The target is a bacterial heavy metal transport/detoxification protein: MPSVTVKGMSCNHCKMSVTKAVAGVSGVKDVDVSLEKGEAAWTESAPVDVDAVKAAIRKAGFDVE

The starting binder is an antibody Fv: VH: QVQLVQSGAEVKKPGASVKVSCKASGYTFTGSFAHWVRQAPGQGLEWMGYIILKGRDIKYHQNFKDRVTMTRDTSISTAYMELSRLRSDDTAVYYCAREDEDLIYSGFPHYWGQGTTVTVSS VL: DIVMSQSPSSLSASVGDRVTITCKSSQSVLFYVSGKNQLAWYQQKPGKSPKLLIYWASTRESGVPDRFSGSGSGTDFTLTISSLQPEDFATYYCQQSLNGGTFGQGTKLEIK

The two are predicted to dock like this:
């Protein structure tokens, strides 16, 4: 499952914000955000541009590696 | 045009389980929350939890975490709530609720189902 | 868990009155990333599902009359109805969405 490392997620509503960001990227099907791992993972219904995923998460206010 | 249609009223005995369904129509994005909220006769709204319909995130209120299970089937736009080990004070109207497209992932329910009356009596 | 406390539990008022209802959370409901308070107000009439009135503490939902306004920040919030109308007699709830989605106990507004 493709994933990116997300920094700064300290609360439950952080998961909502990151989920919204990732789910809005073309080709993303299901999103799984883990506070413990500091990760956002997703499944794909079509090819996903990972740089678009990272950009969306940064726009939502979180650092991405 | 968004509608949430819930399954019909149920009468249960103490110790049983109930599973309520909530089918969405006119709602094109499946990635929002399904919230479950109940209201006992003459009482206020009691939030039970939510499930994200496009993912794996679930949050239960502490008062229900040992007895409630929330699931979904995104292929038929339907969310489910199951409450086990029923007791008489679980008698209530059970609502499903979802967010507006402009407020997706906000945690503020906007569209509400018609409610499902669950009566628990010996 | 974040506990929401409303005051008063009930009140009687006349058409044309100015009404205020308060809501206090056990913890701040300010989301530090957005700077928005995760606080909403709902109206519920007997036999009906709740209706969203105000979100983010002070933003009025589309179609909600101007006489409804919300204010406050952090832990203390107020719903104001500036000139009460006959259709406003209902029960009002606050709700937080920072951690879960818990509701206040409700405030019943009755005609005097």
């Amino acid at each position: 499952m493709p994933s990116v490392t997300v920094k700064g997620m300290s609360c439950n509503h952080c998961k909502m914000s990151v989920t919204k960001a990732v789910a809005g990227v073309s080709g993303v099907k299901d999103v799984d955000v883990s506070l413990e791992k500091g990760e956002a993972a997703w499944t794909e219904s079509a090819p996903v541009d990972v740089d678009a995923v990272k950009a969306a998460i940064r726009k939502a206010g979180f650092d991405v590696e | 045009q968004v509608q949430l249609v819930q399954s019909g009223a149920e009468v249960k005995k103490p110790g049983a389980s109930v599973k309520v369904s909530c089918k969405a129509s006119g709602y094109t994005f499946t990635g929002s929350f399904a919230h479950w909220v109940r209201q006992a006769p003459g009482q206020g709204l009691e939030w039970m939890g939510y499930i994200i319909l496009k993912g794996r995130d679930i949050k239960y209120h502490q008062n229900f975490k040992d007895r409630v299970t929330m699931t979904r089937d995104t292929s038929i736009s339907t969310a489910y709530m199951e409450l086990s080990r029923l007791r008489s004070d679980d008698t209530a109207v059970y609502y499903c609720a979802r967010e507006d497209e402009d407020l997706i992932y906000s945690g503020f329910p906007h569209y509400w189902g018609q409610g499902t009356t669950v009566t628990v009596s010996s | 868990d974040i506990v929401m406390s409303q005051s008063p539990s009930s009140l009687s008022a006349s058409v044309g009155d100015r009404v205020t209802i308060t809501c206090k959370s056990s913890q701040s409901v300010l989301f530090y990333v957005s700077g928005k308070n995760q606080l909403a107000w709902y109206q519920q009439k007997p036999g009906k599902s709740p209706k969203l009135l105000i979100y983010w503490a002070s933003t009025r939902e589309s179609g909600v009359p101007d006489r409804f306004s919300g204010s406050g920040s952090g832990t203390d919030f107020t719903l104001t109805i500036s000139s009460l109308q006959p259709e406003d007699f209902a029960t009002y709830y606050c709700q937080q969405s920072l951690n879960g989605g818990t509701f206040g106990q409700g405030t019943k507004l009755e005609i005097k």

The site centers on a helical stretch of the target, from Asn12 to Gly24. The heavy chain covers target Asn12, Lys15, Met16, Thr19 and Lys20 and reaches the strand around Val31. The light chain meets target Cys11, His13 and Cys14, along with loop residues Gly8, Ser10 and Phe62.

Numbering is sequential along each chain. All structures and binding outcomes here are computed, and none is measured.

## Candidate 1

Heavy-chain Y50H is paired with light-chain Q38H. In CDR-H2, Tyr50 hydrogen-bonds to target Asn12 and rests against Met16, while Gln38 in CDR-L1 touches target His13. According to the prediction, this variant binds worse than the starting design, which remains the working design.

No reliable pose emerges. The shorter histidine may fail to reach Tyr50's partners, but the two mutations cannot be judged separately.

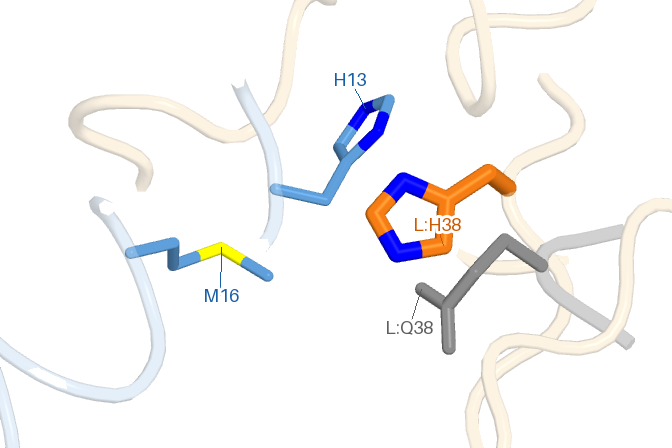
Light-chain Q38H beside target His13 and Met16, with the old side chain in gray, the new one in orange and target residues in blue. Dashes in these pictures mark polar contacts in a single prediction; the text goes by what most predictions agree on, which may be fewer bonds.

## Candidate 2

Heavy-chain F33Y/G55Y joins light-chain Q38Y. Phe33 in CDR-H1 lies against target Met16, Gly55 in CDR-H2 grazes target Asp30 and Val31, and Gln38 contacts target His13. The variant's predicted grip is looser than before.

Its placement is uncertain. All three side chains grow, so crowding is a plausible cause.

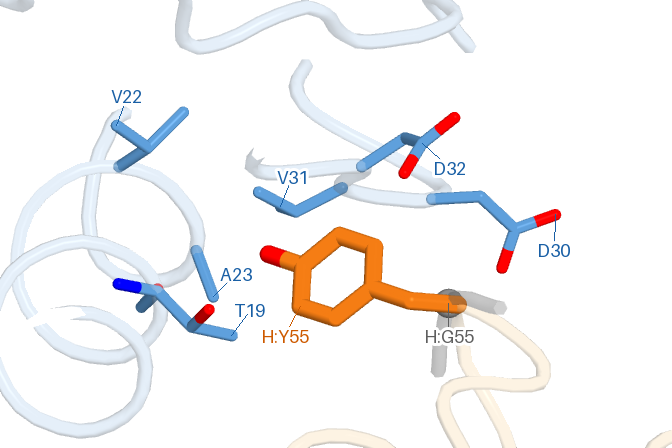
Heavy-chain G55Y laid onto the earlier pose, near target Thr19, Asp30 and Val31.

## Candidate 3

Heavy-chain K54Y comes with light-chain Q38N, next to target His13. Lys54 in CDR-H2 hydrogen-bonds to the backbone of target Val28, leans on Lys29 and pairs backbone to backbone with Val31. After these mutations, the binder is expected to bind more loosely.

The new contacts cannot be assigned with confidence. Tyrosine may not reproduce lysine's bond to the target backbone, and asparagine has less reach than glutamine.

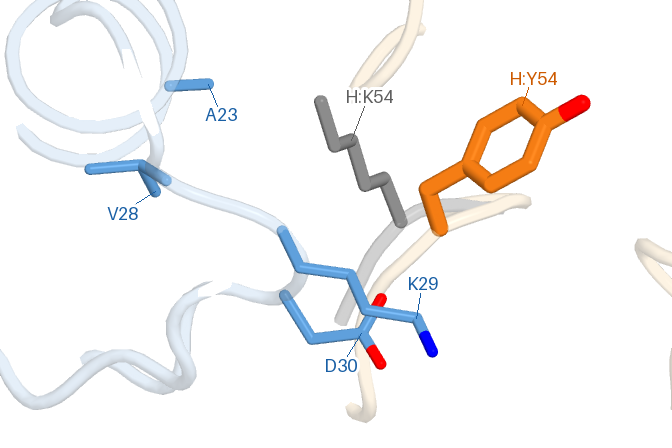
Heavy-chain K54Y laid onto the earlier pose, with target Ala23, Val28, Lys29 and Asp30.

## Candidate 4

Heavy-chain D57I/S106Q accompanies light-chain F31H. Asp57 in CDR-H2 forms a salt bridge with target Lys15, Ser106 in CDR-H3 brushes target His13, and Phe31 in CDR-L1 covers target Cys11, His13, Cys14 and Ser17. In terms of predicted binding, the combination is inferior to the working design.

No dependable pose is available. Losing a charge pair could be costly, as could making a broadly packed ring smaller and more polar.

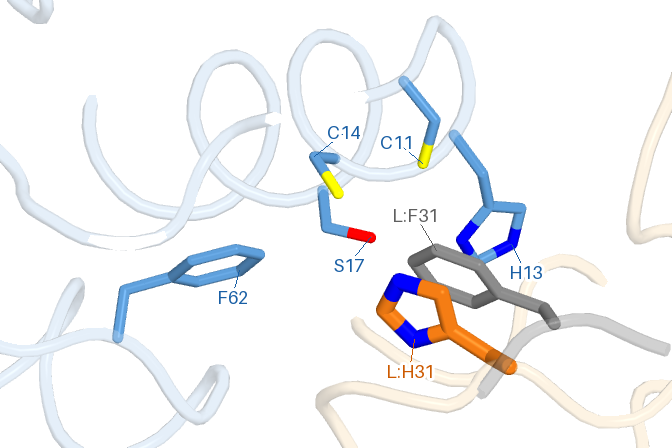
Light-chain F31H among target Cys11, His13, Cys14, Ser17 and Phe62.

## Candidate 5

Light-chain V33L alters a CDR-L1 residue that sits against target Phe62. In a word, the predicted result is worse.

Here the loss belongs to a single mutation, although the pose is unresolved. Both residues are hydrophobic, which suggests that this spot suits valine's compact shape better than leucine's extra length.

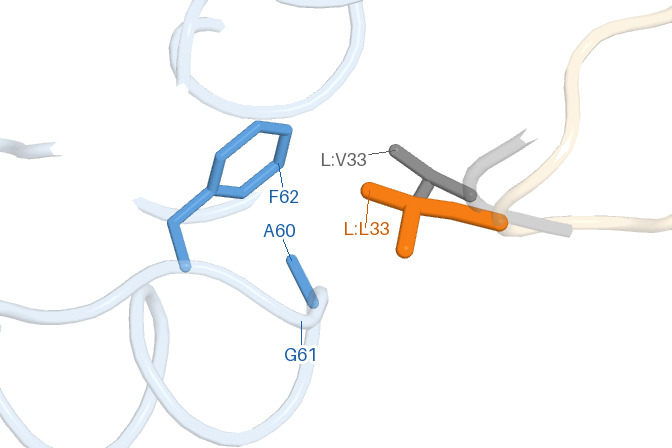
Light-chain V33L next to target Ala60, Gly61 and Phe62.

## Candidate 6

Heavy-chain I52F/Y105D changes two loops. Ile52 in CDR-H2 touches target Thr19, and Tyr105 in CDR-H3 lies across target Met16, Thr19 and Lys20. The prediction has this variant binding far better, and it becomes the working design.

Phe52 reaches target Ala23 and Val31 as well as Thr19. Asp105 hydrogen-bonds to target Ser17 and, through its own backbone, to His13. Elsewhere, heavy-chain Asp57 adds packing against target Lys15 and light-chain Val33 against target Gly61, while light-chain Phe31 loses target Ser17. The larger ring probably fills a nonpolar patch while aspartate supplies polar bonds, but neither mutation can take sole credit.

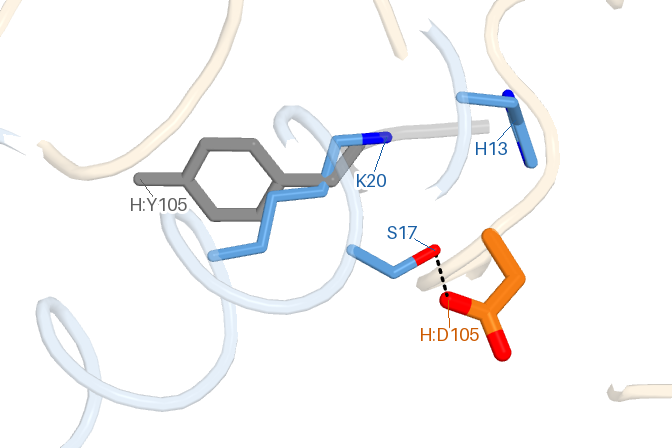
Heavy-chain Y105D with target His13, Ser17 and Lys20, the earlier binder laid onto the candidate's pose.

## Candidate 7

Heavy-chain F52H/G55W/D57F remodels CDR-H2. Phe52 contacts target Thr19, Ala23 and Val31, Gly55 skims the target strand, and Asp57 pairs with target Lys15. The modelled grip is looser than the working design's.

The pose shifts. Trp55 and Phe57 settle on the target helix and heavy-chain Asp105 gains a salt bridge to target Lys20, but His52 has no steady partner. Heavy-chain Tyr50 leaves target Met16, and heavy-chain Lys54 loses its bonds to the backbone of target Ala23 and Val28. The new contacts apparently do not repay those lost.

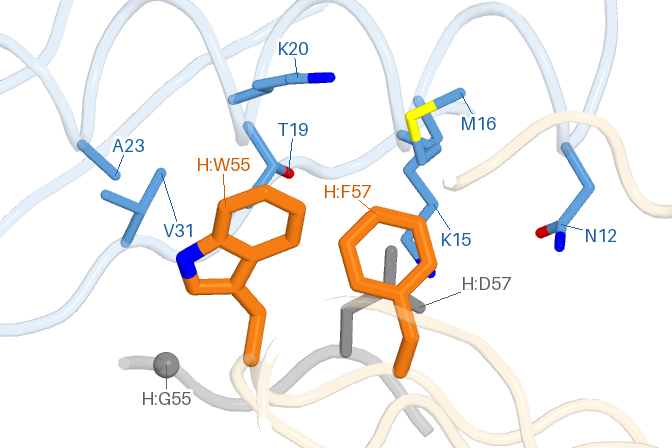
Heavy-chain G55W/D57F near target Lys15, Met16, Thr19, Lys20 and Ala23.

## Candidate 8

Heavy-chain Y50F and light-chain Y32K replace two tyrosines. Tyr50 engages target Asn12 and Met16, while Tyr32 in CDR-L1 hydrogen-bonds to target Ser10 and the Gly8 backbone and touches Cys14. After both mutations, predicted binding is far looser.

Phe50 keeps target Met16 but lacks the hydroxyl needed to bond with Asn12, and Lys32 makes no lasting contact. The missing hydrogen bonds likely explain much of the drop, though each site's share is unknown.

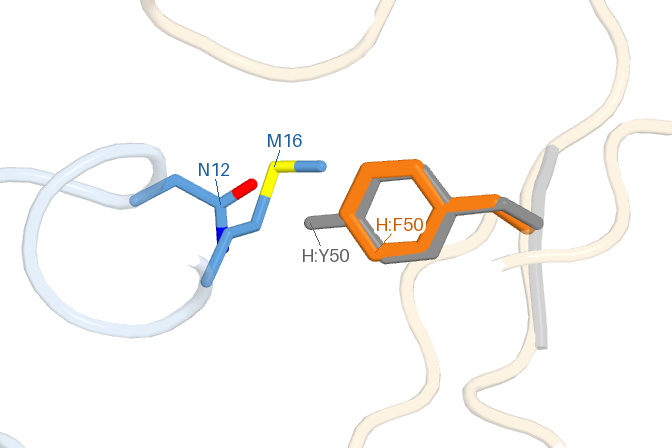
Heavy-chain Y50F beside target Asn12 and Met16.

## Candidate 9

Heavy-chain G31A/Y50D is combined with light-chain N99P. Gly31 in CDR-H1 lightly touches target Lys20 and Ala23, Tyr50 holds target Asn12 and Met16, and Asn99 in CDR-L3 just reaches target Asn12. For computed binding, this candidate is far inferior to the working design.

It has no trustworthy pose. Aspartate is presumably a poor substitute for a ring against methionine, and proline may distort its loop.

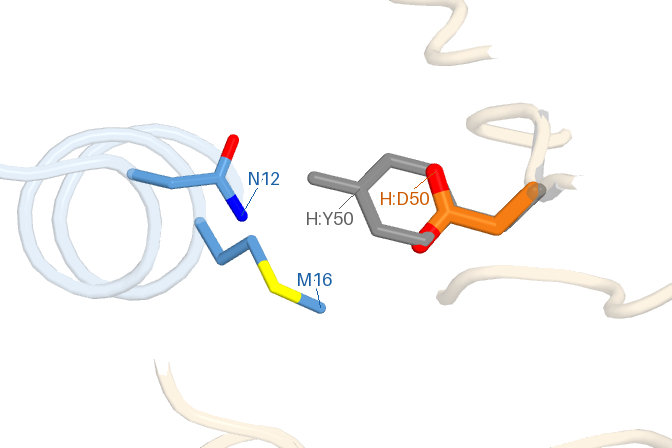
Heavy-chain Y50D laid onto the earlier pose, with target Asn12 and Met16.

## Candidate 10

Heavy-chain G55K/R56K alters the part of CDR-H2 facing the target strand. Gly55 grazes target Asp30 and Val31, while Arg56 shares a backbone hydrogen bond with target Val31 and rests on Asp32. Put briefly, the prediction is far worse.

The binding geometry is uncertain. Every candidate that replaces Gly55 has lost ground, hinting that this turn needs glycine's small size or flexibility, although other mutations were always present.

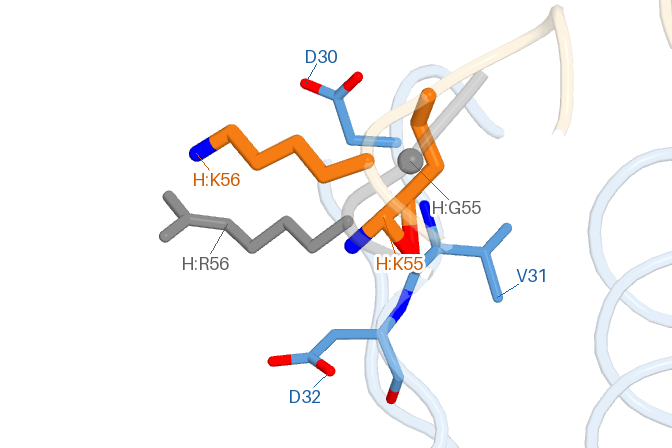
Heavy-chain G55K/R56K alongside target Asp30, Val31 and Asp32.

## Candidate 11

Heavy-chain F108G removes a CDR-H3 ring that has no stable contact with the target. According to the prediction, the variant binds better, so F108G enters the working design.

Gly108 has no steady target contact either. However, heavy-chain Ile104 gains target Ser17, light-chain Leu98 trades a backbone hydrogen bond with target His13 for packing, and heavy-chain Lys59 loses target Asn12. The effect seems indirect, perhaps a resettling of the loop, and the contacts alone do not explain it.

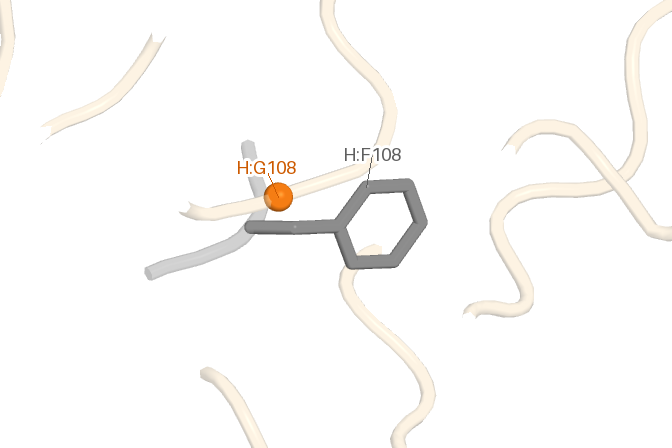
Heavy-chain F108G, with no target residue near enough to draw.

## Candidate 12

Heavy-chain I104V is paired with light-chain Y32S. Ile104 in CDR-H3 nestles against target Ser17, Lys20 and Ala21, and Tyr32 engages target Gly8, Ser10 and Cys14. The predicted hold on the target is weaker than before.

Val104 retains target Ser17 and Ala21 but loses Lys20, and Ser32 finds no regular partner. Serine has a hydroxyl too, but probably cannot place it far enough out to stand in for tyrosine.

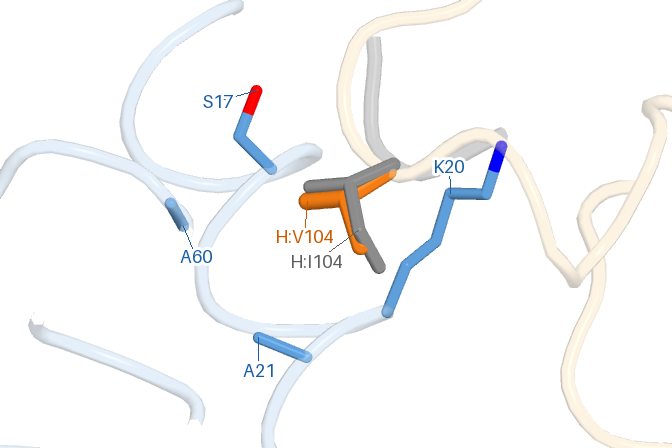
Heavy-chain I104V with target Ser17, Lys20, Ala21 and Ala60.

## Candidate 13

Heavy-chain G31I/F52I changes Gly31, which brushes target Lys20, and Phe52, which now spans target Thr19, Lys20 and Ala23. After G31I/F52I, the binder is expected to bind far more loosely.

Ile31 contacts target Lys20, Ala23 and Gly24, while Ile52 touches only target Thr19. This fits an important role for the phenyl ring, though bulk at heavy-chain position 31 may also hurt.

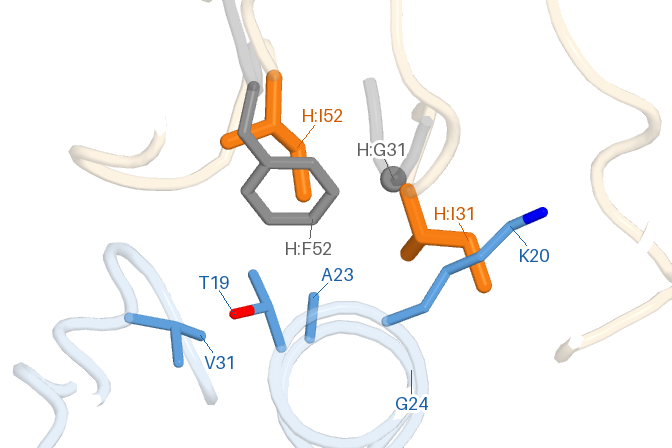
Heavy-chain G31I/F52I near target Thr19, Lys20, Ala23, Gly24 and Val31.

## Candidate 14

Heavy-chain G31S adds a small polar side chain where glycine only skims target Lys20. In predicted binding, the variant is about on par with the working design, which stays unchanged.

Ser31 touches target Ala23 and hydrogen-bonds to its backbone. Such a bond may merely replace one with water, giving little net benefit.

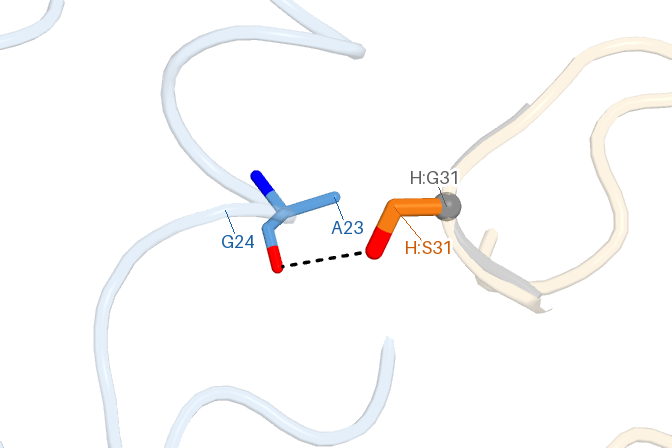
Heavy-chain G31S beside target Ala23 and Gly24.

## Candidate 15

Heavy-chain G31S/E99D comes with light-chain Q38H. Gly31 grazes target Lys20, Glu99 in CDR-H3 forms a salt bridge with that lysine, and Gln38 now both touches and hydrogen-bonds to target His13. In a word, the prediction is better, and all three mutations are carried forward.

Asp99 keeps the salt bridge, His38 lies against target His13 without the hydrogen bond, and Ser31 makes only glancing contacts. Heavy-chain Phe33 loses a contact with target Thr19. These changes do not explain the gain. Since G31S alone is neutral, the benefit probably involves E99D, Q38H or the combination.

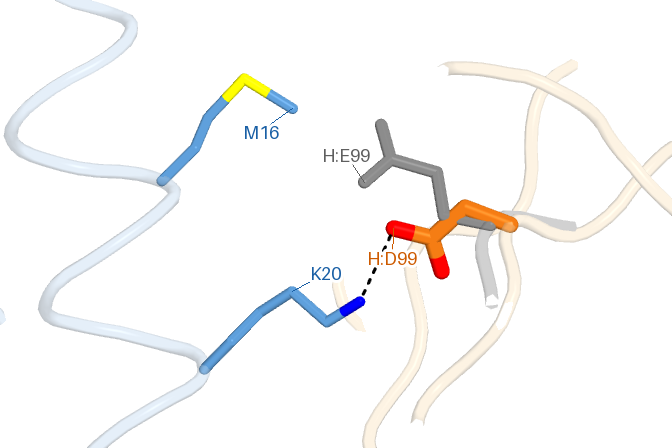
Heavy-chain E99D with target Met16 and Lys20.

## Candidate 16

Heavy-chain F52W joins light-chain N99E. Phe52 covers target Thr19, Lys20 and Ala23, and Asn99 scarcely meets target Asn12. The variant is predicted to bind far worse than the working design.

No convincing pose is found. Tryptophan may be too large for the space phenylalanine fills, or the added negative charge may be unwelcome.

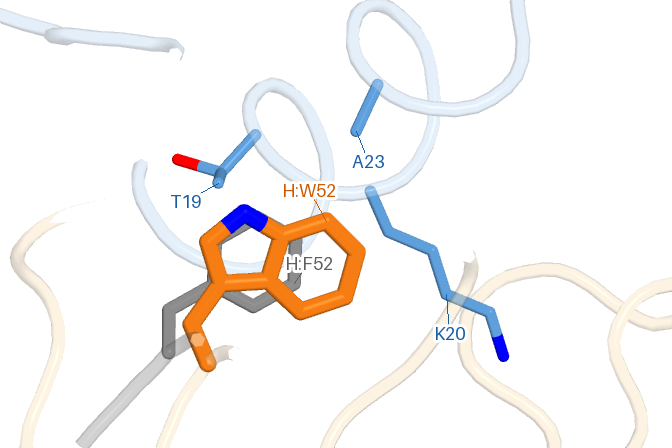
Heavy-chain F52W next to target Thr19, Lys20 and Ala23.

## The resulting design

The best design overall is candidate 15: VH: QVQLVQSGAEVKKPGASVKVSCKASGYTFTSSFAHWVRQAPGQGLEWMGYIFLKGRDIKYHQNFKDRVTMTRDTSISTAYMELSRLRSDDTAVYYCARDDEDLIDSGGPHYWGQGTTVTVSS VL: DIVMSQSPSSLSASVGDRVTITCKSSQSVLFYVSGKNHLAWYQQKPGKSPKLLIYWASTRESGVPDRFSGSGSGTDFTLTISSLQPEDFATYYCQQSLNGGTFGQGTKLEIK

It carries heavy-chain G31S/I52F/E99D/Y105D/F108G and light-chain Q38H. It is predicted to bind far better than the starting design, and its interface is modelled with confidence.

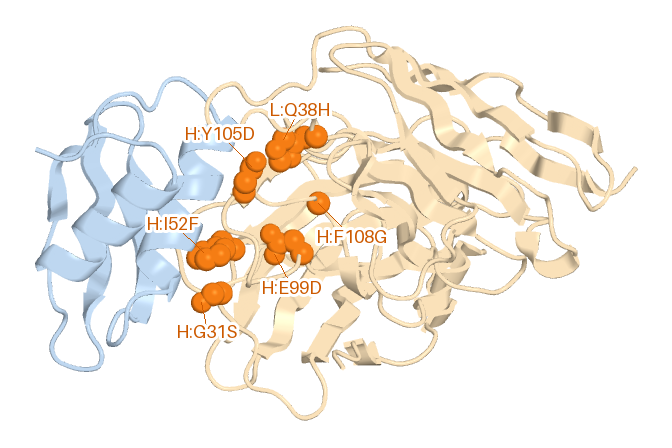
The whole final complex, with the target in pale blue, the binder in pale orange and side chains that differ from the start as orange spheres.

## What the predictions favor

Along the target helix, the predictions favor well-fitted hydrophobic side chains. Heavy-chain Phe33 and Tyr50 cover target Met16, with the tyrosine also bonding to target Asn12. Heavy-chain Phe52 spans target Thr19, Lys20 and Ala23, and heavy-chain Ile104 meets target Ser17, Lys20 and Ala21. Short acidic residues complement them: heavy-chain Asp99 pairs with target Lys20, and heavy-chain Asp105 hydrogen-bonds to target His13. Away from direct contact, glycine is preferred to phenylalanine at heavy-chain position 108.

At the target strand, the favored arrangement keeps heavy-chain Lys54, Gly55 and Arg56 for their backbone hydrogen bonds. Nearby, heavy-chain Asp57 lies against target Lys15, and heavy-chain framework Arg72 forms a salt bridge with target Asp30.

Around the target cysteines, the predictions favor light-chain Phe31 for packing, light-chain Tyr32 for hydrogen bonds to target Gly8 and Ser10, and compact light-chain Val33 against target Gly61 and Phe62. Light-chain His38 and Leu98 rest on target His13.

They disfavor leucine at light-chain position 33. With less certainty, because these mutations came in groups, they also argue against replacing heavy-chain Tyr50 or light-chain Tyr32, adding bulk at heavy-chain Gly55, and exchanging heavy-chain Phe52 for a smaller, more polar or larger residue.